# Fitting a nanobody to an FHA domain

The binder covers a patch of strands and flanking loops, where hydrophobic side chains lie among arginines and aspartates. This surface belongs to an FHA domain-containing protein from an unclassified Acidobacteriota bacterium. All structures and binding effects here are computed, not observed.

Target: MTITITVTKGGPSSPLVYQLTQARTSIGRAGGGADIEIDDPQVSALHCAVGVTQDMVRLCDLDSANGTYLNGERVEAAELEHLTEFCLGSTWLVVTIVPKHFNVSENSI

Starting nanobody: DVQLQASGGGSVQAGGSLRLSCVASQNLTGDWFIGWYRQVPGSQRERVALIDRNRTHYAGSVEGRFTISRDNAKNSIYLQMNNLKPEDSAVYYCRAISIFEYWGQGTQVTVSS

Computed backbone of the complex, before any changes:
């Protein structure tokens, strides 16, 4: 799977796109040492993490001060699907999940 | 599934030391996010210390006094707590995260003045 996170409200005008290359990727406020840093003072230094397996993408809150929100509801954890949106502070994030295996030409086998 | 067994809590006077231990049912090397958290009844749970691969993170209130470590041969995680203060009194929990999160049961730490 190719997994990306797009950050759309954490800074000026342009969205930032991050490709996930690790089994676990942390998300947090800039300067806090997370893998993905968000320029938003309402985001905790280590706010949440996204775990990736062969067939699952899962969000887990790391006991953030202001919470992690999915569809307007605070969550401790949730499985993410393609185009799922979630919110940290006043920052919106979108996950995209593209299966690599099914996007490769099947005719070569 | 991962099971975590925390221990080492107890009562101590201010300025004292305690060492918490957390034994995991399996190896936690690699991309595990491993840490210690604490909670006072009626309050929100607070992150105390974390290991993220080779990086360590501490709450500002404990930095310089607490040290998180691990022993991969024993599947164990430790929190050395020095110069303890009454405000460090809480139930302490270990936590391990990969795709899912796992919590140990709490161990009570009580610091009297």
């Amino acid at each position: 799977m190719t997994i990306t996170i797009t950050v759309t409200k954490g800074g000026p005008s342009s969205p930032l796109v991050y490709q996930l290359t690790q089994a676990r990727t942390s998300i947090g406020r800039a300067g806090g040492g997370a893998d993905i840093e968000i320029d938003d003072p309402q985001v905790s230094a280590l706010h949440c993490a996204v775990g990736v397996t062969q067939d699952m993408v899962r969000l887990c809150d790391l006991d953030s001060a202001n919470g992690t929100y999915l569809n307007g509801e605070r969550v401790e954890a949730a499985e993410l699907e393609h185009l799922t949106e979630f919110c940290l502070g006043s920052t919106w994030l979108v996950v995209t999940i593209v299966p690599k295996h099914f996007n490769v030409s099947e005719n070569s086998i | 599934d991962v099971q975590l067994q925390a221990s080492g809590g107890g009562s101590v006077q201010a300025g004292g030391s305690l060492r918490l231990s957390c034994v995991a049912s399996q190896n936690l090397t690699g991309d595990w996010f491993i840490g210690w958290y604490r909670q006072v009844p009626g309050s929100q749970r607070e992150r105390v210390a974390l290991i993220d691969r080779n990086r360590t993170h501490y709450a500002g209130s404990v930095e310089g006094r607490f040290t998180i470590s691990r022993d991969n041969a024993k599947n164990s995680i430790y929190l050395q707590m020095n110069n303890l203060k009454p405000e460090d009194s809480a139930v302490y929990y270990c936590r391990a995260i990969s795709i899912f999160e796992y919590w140990g049961q709490g161990t009570q730490v009580t610091v009297s003045s």

Numbering is sequential along each chain. Each step alters the parent, the best nanobody so far.

## Step 1: Phe33 to Gln, Glu101 to Leu

Phe33 in CDR1 rests on target Arg24, Leu46 and Leu62; Glu101 in CDR3 touches target Cys60. What do these changes do to the strength of the complex?

Prediction: They weaken it greatly.

No reliable pose emerges. Polar glutamine may suit the two leucines poorly, though either change could be responsible.

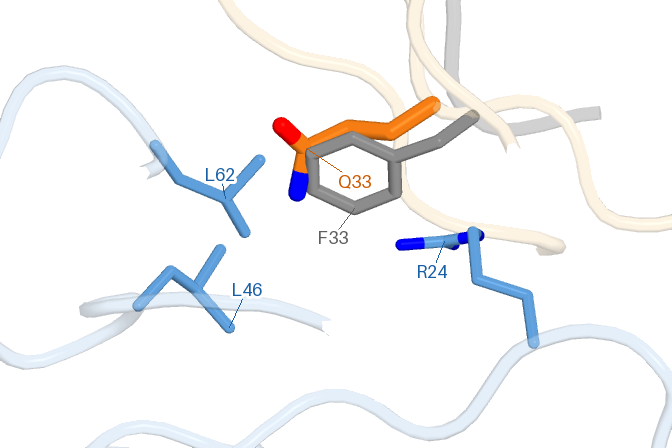
Phe33 to Gln, old side chain gray and new orange, with target Arg24, Leu46 and Leu62 in blue. In every panel, a dashed line is a polar contact in that particular model; the text counts only contacts that most of the models share.

## Step 2: Arg95 to His, Ile99 to Gln

In CDR3, Arg95 hydrogen-bonds to target Asp61's backbone. Ile99 lies against target Gly51, Val52, Thr53, Met56 and Arg58, with a backbone hydrogen bond to the last. Is this variant worth synthesizing for tighter binding?

Prediction: No, it probably binds far worse.

Its placement is uncertain. Histidine may fall short of Asp61, and glutamine may waste a largely nonpolar contact.

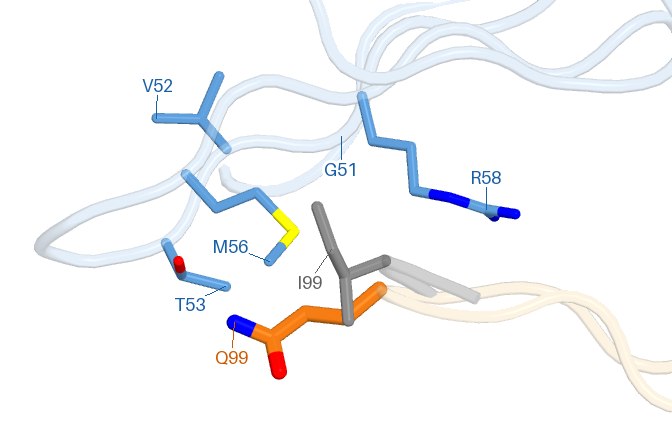
Ile99 to Gln, overlaid on the parent's pose, near target Gly51, Met56 and Arg58.

## Step 3: Ile99 to Val, Glu101 to Ser

Ile99 covers the target patch around Met56, and Glu101 meets target Cys60. Would this variant be a stronger or weaker candidate?

Prediction: Weaker, it seems.

No dependable arrangement appears. Valine, one carbon smaller, may underfill the patch.

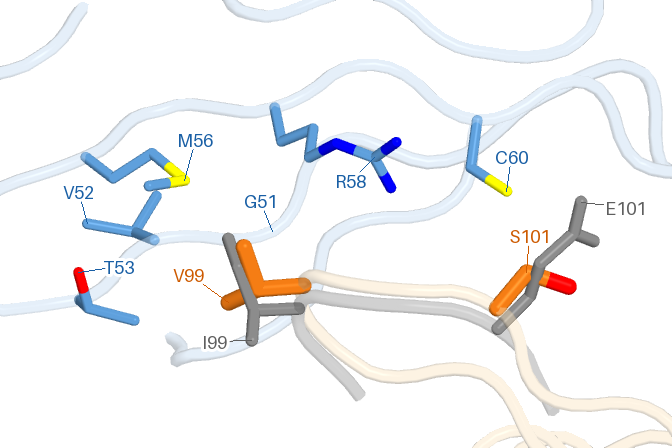
Ile99 to Val and Glu101 to Ser, near target Met56, Arg58 and Cys60.

## Step 4: His57 to Val, Glu101 to Trp

His57 in CDR2 leans on target Leu46, and Glu101 on target Cys60. Do these changes improve recognition?

Prediction: No, recognition worsens.

With the pose unresolved, we can only suspect the lost ring at 57 or the added bulk at 101.

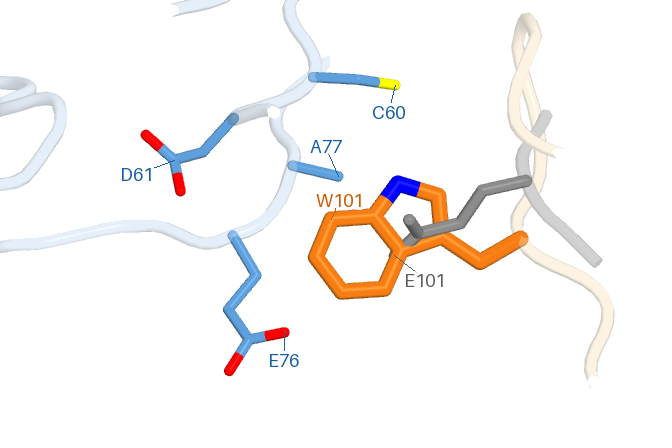
Glu101 to Trp, near target Cys60, Asp61 and Glu76.

## Step 5: Asp52 to Glu, Glu101 to Ser

Asp52 in CDR2 forms a salt bridge with target Arg24, close to the like-charged target Asp35. Glu101 contacts target Cys60. Is this variant a stronger binder than the parent?

Prediction: No, weaker.

The model cannot place it confidently. Glutamate keeps the charge, but its extra length may misalign the bridge.

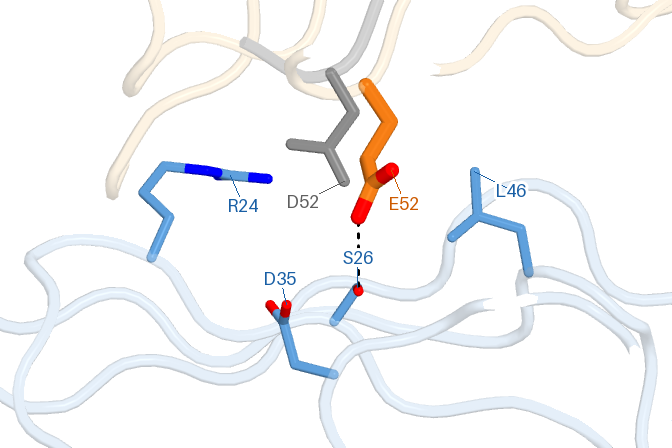
Asp52 to Glu, near target Arg24, Ser26 and Asp35.

## Step 6: Asp31 to Ala, Ile99 to Arg

Asp31 in CDR1 touches target Ala23 and makes a backbone hydrogen bond with target Arg24. Ile99 sits against the target's Gly51 to Thr53, Met56 and Arg58. What happens to the strength of the complex?

Prediction: It falls sharply.

No trustworthy pose results. Repulsion between the new arginine and target Arg58 is one possible cause.

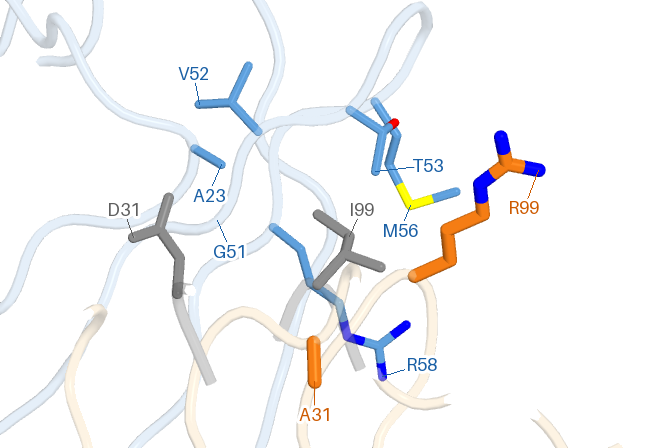
Ile99 to Arg and Asp31 to Ala, near target Ala23, Met56 and Arg58.

## Step 7: Arg55 to Ala

Arg55 in CDR2 hydrogen-bonds to target Gly33's backbone and pairs with target Asp35. Is this variant worth making for tighter binding?

Prediction: Probably not; binding looks about the same.

Alanine keeps no lasting contact, so the arginine's bonds appear dispensable, perhaps because water competes for them. The parent stays.

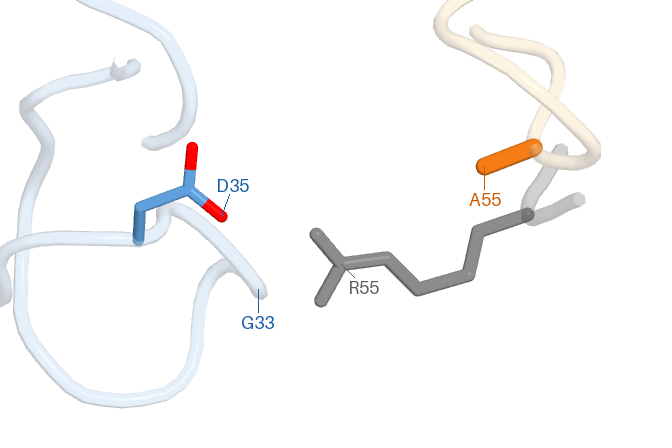
Arg55 to Ala, near target Gly33 and Asp35.

## Step 8: Ile97 to Asp, Ile99 to Leu

Ile97 in CDR3 only grazes target Arg24 and Leu62, while Ile99 covers the patch around target Met56. Is this a stronger or weaker candidate?

Prediction: Weaker, apparently.

The binding geometry is unsettled. Placing a charge beside Leu62 may cost more than the conservative swap at 99.

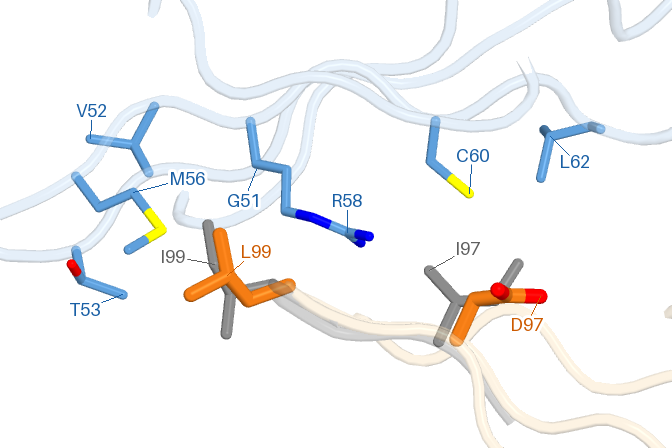
Ile99 to Leu and Ile97 to Asp, near target Met56, Arg58 and Leu62.

## Step 9: Ile97 to Glu, Ile99 to Trp

Again, Ile97 brushes target Arg24 and Leu62, and Ile99 nestles by target Met56 and Arg58. Does recognition improve?

Prediction: No, it declines.

No convincing pose forms. The acid may be unwelcome, or tryptophan too large.

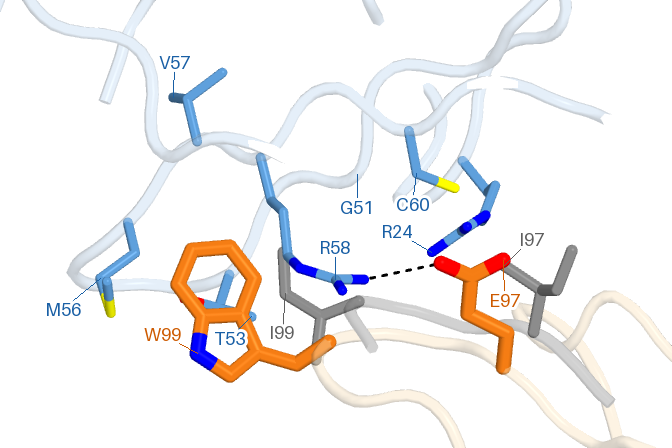
Ile99 to Trp and Ile97 to Glu, near target Arg24, Met56 and Arg58.

## Step 10: Asp52 to Tyr, Glu101 to Tyr

Asp52 pairs with target Arg24, and Glu101 rests on target Cys60. Does this variant bind more strongly than the parent?

Prediction: No, more weakly.

Its position is doubtful. Tyrosine cannot keep the salt bridge, and either ring might crowd the interface.

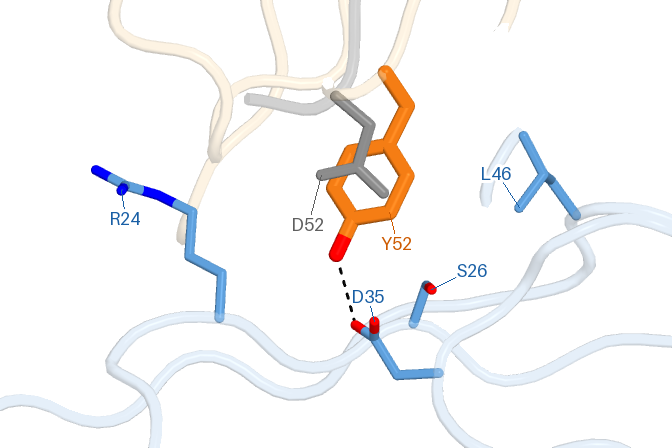
Asp52 to Tyr, near target Arg24, Asp35 and Leu46.

## Step 11: Arg55 to Lys, His57 to Tyr

Arg55 bonds to target Gly33 and Asp35; His57 touches target Leu46. What do these changes do to the complex?

Prediction: They strengthen it, giving a new parent.

Lys55 simply rests on Gly33. Tyr57 keeps Leu46 and hydrogen-bonds to target Gly32's backbone, a plausible source of the gain, though not tested alone. Elsewhere, binder Arg53 loses its bond to target Arg24's backbone, and binder Glu101 leaves target Cys60.

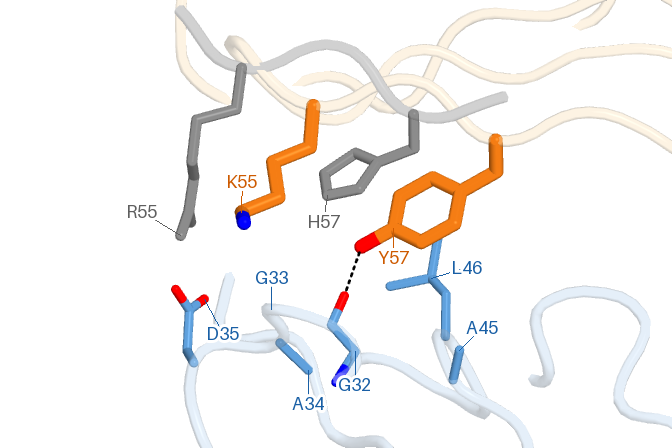
His57 to Tyr and Arg55 to Lys, near target Gly32, Gly33 and Leu46.

## Step 12: Asp31 to Tyr, Asp52 to Glu

Asp31 contacts target Ala23 and Arg24, and Asp52 bridges to that same arginine. Is this variant worth synthesizing?

Prediction: No, it likely binds much worse.

No firm pose is found. Both variants with Glu52 fare badly, suggesting that length matters, although each carries a second change.

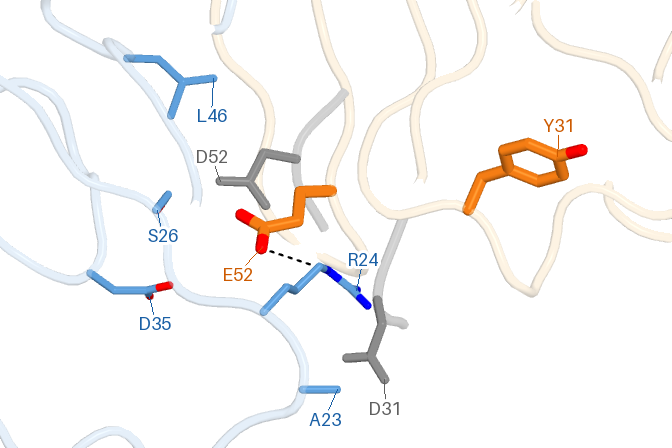
Asp52 to Glu and Asp31 to Tyr, near target Ala23, Arg24 and Asp35.

## Step 13: Phe33 to Ile

In this parent, Phe33 presses against target Arg24, Ser26, Ala49 and Leu62. Would isoleucine make a stronger or weaker candidate?

Prediction: Much stronger, it seems, and it becomes the parent.

Ile33 touches only Arg24, but binder Asp52 now hydrogen-bonds to target Ser26 and meets target Leu46, despite nearing target Asp35. A smaller, still hydrophobic side chain probably lets its neighbor settle in.

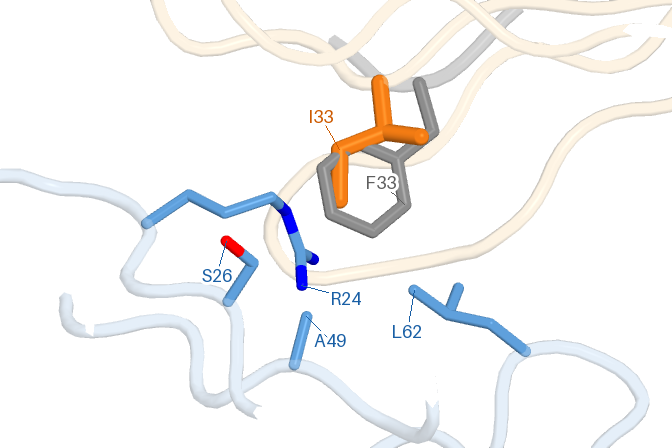
Phe33 to Ile, near target Arg24, Ser26, Ala49 and Leu62.

## Step 14: Ile97 to Val, Ser98 to Leu

Ile97 now rests on target Leu62, while Ser98 in CDR3 skims target Arg24 and Gly51. Do these changes improve recognition?

Prediction: Yes, and both are carried forward.

Val97 contacts target Cys60 and Leu62, and Leu98 lies against Arg24, whose carbon stem offers nonpolar surface. Binder Arg45 gains salt bridges to target Asp63 and Glu76, and binder Arg95 bonds to target Asp61's backbone. These gains apparently outweigh binder Asp31 leaving target Ala23, and binder Ile99 leaving target Met56 and Arg58's side chain.

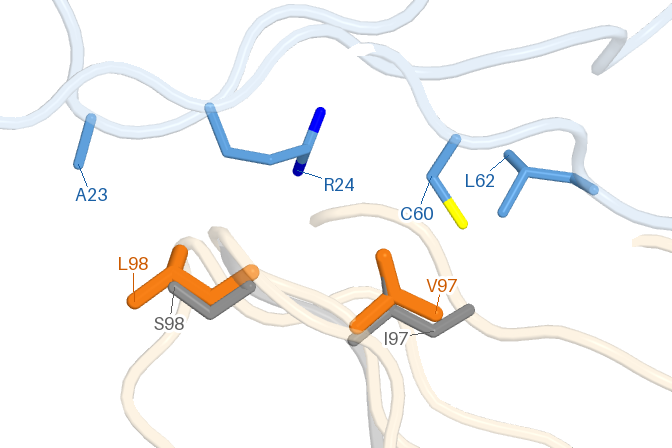
Ile97 to Val and Ser98 to Leu, near target Arg24, Cys60 and Leu62.

## Step 15: Arg53 to Glu, Leu98 to Ser

Arg53 in CDR2 hydrogen-bonds to target Gln22 and Arg24's backbone and pairs with target Asp35, despite Arg24's nearby positive charge. Leu98 covers Arg24. Is this variant stronger than the parent?

Prediction: No, far weaker.

Glu53 and Ser98 hardly reach Arg24. Binder Arg45 loses both bridges and binder Asp52 leaves target Leu46, although binder Ile99 recovers its packing. The charge reversal likely hurts, but losing leucine may contribute.

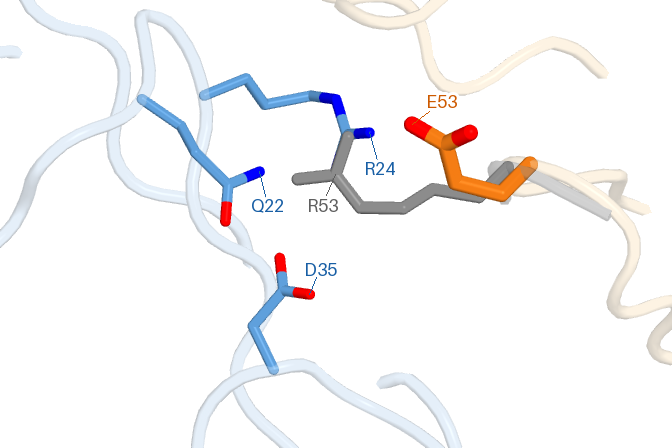
Arg53 to Glu, near target Gln22, Arg24 and Asp35.

## Step 16: Ile99 to Leu, Glu101 to Ser

Ile99 touches target Gly51, Val52 and Thr53 and keeps its backbone bond with target Arg58. Glu101 now pairs with Arg58 and contacts target Cys60. How does the complex respond?

Prediction: It strengthens, and both changes are kept.

Leu99 trades Val52 for packing against target Met56 and Arg58, while Ser101 just brushes Cys60. Binder Asp31 and Arg95 pick up target Ala23 and Leu62, respectively; binder Phe100 loses Met56, and binder Arg45 loses target Glu76. Leucine's shape may fit this parent better. Both changes appeared in earlier losing pairs, so their companions or the parent evidently matter.

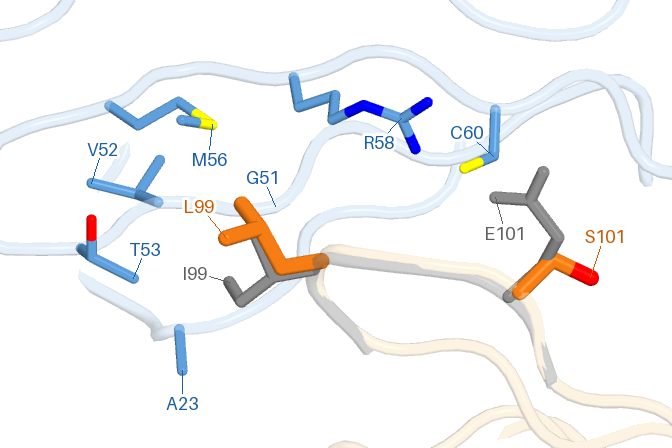
Ile99 to Leu and Glu101 to Ser, near target Met56, Arg58 and Cys60.

## What the target asks of a binder

The best design carries Ile33, Lys55, Tyr57, Val97, Leu98, Leu99 and Ser101. It is predicted to bind far better than the starting nanobody, with a confidently modelled interface.

Final nanobody: DVQLQASGGGSVQAGGSLRLSCVASQNLTGDWIIGWYRQVPGSQRERVALIDRNKTYYAGSVEGRFTISRDNAKNSIYLQMNNLKPEDSAVYYCRAVLLFSYWGQGTQVTVSS

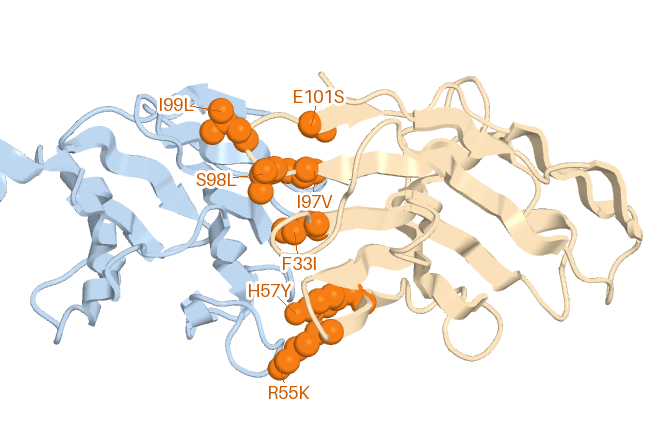
The final complex, target pale blue and binder pale orange, with side chains that differ from the start as orange spheres.

The predictions favor modest aliphatic side chains at binder positions 33, 97, 98 and 99, covering target Arg24, Leu62, Cys60 and the Met56 patch. They favor tyrosine at 57, reaching target Gly32 and Leu46, a short acid at 52 for target Arg24 and Ser26, and arginine at 53 for target Gln22 and Asp35. Binder Arg45 and Arg95 both pair with target Asp63, while positions 55 and 101 seem not to need their salt bridges.

The predictions argue against glutamine at 33, larger residues at 52, acids at 53 or 97, and polar, very bulky or undersized residues at 99. These warnings come from paired changes, so each remains tentative.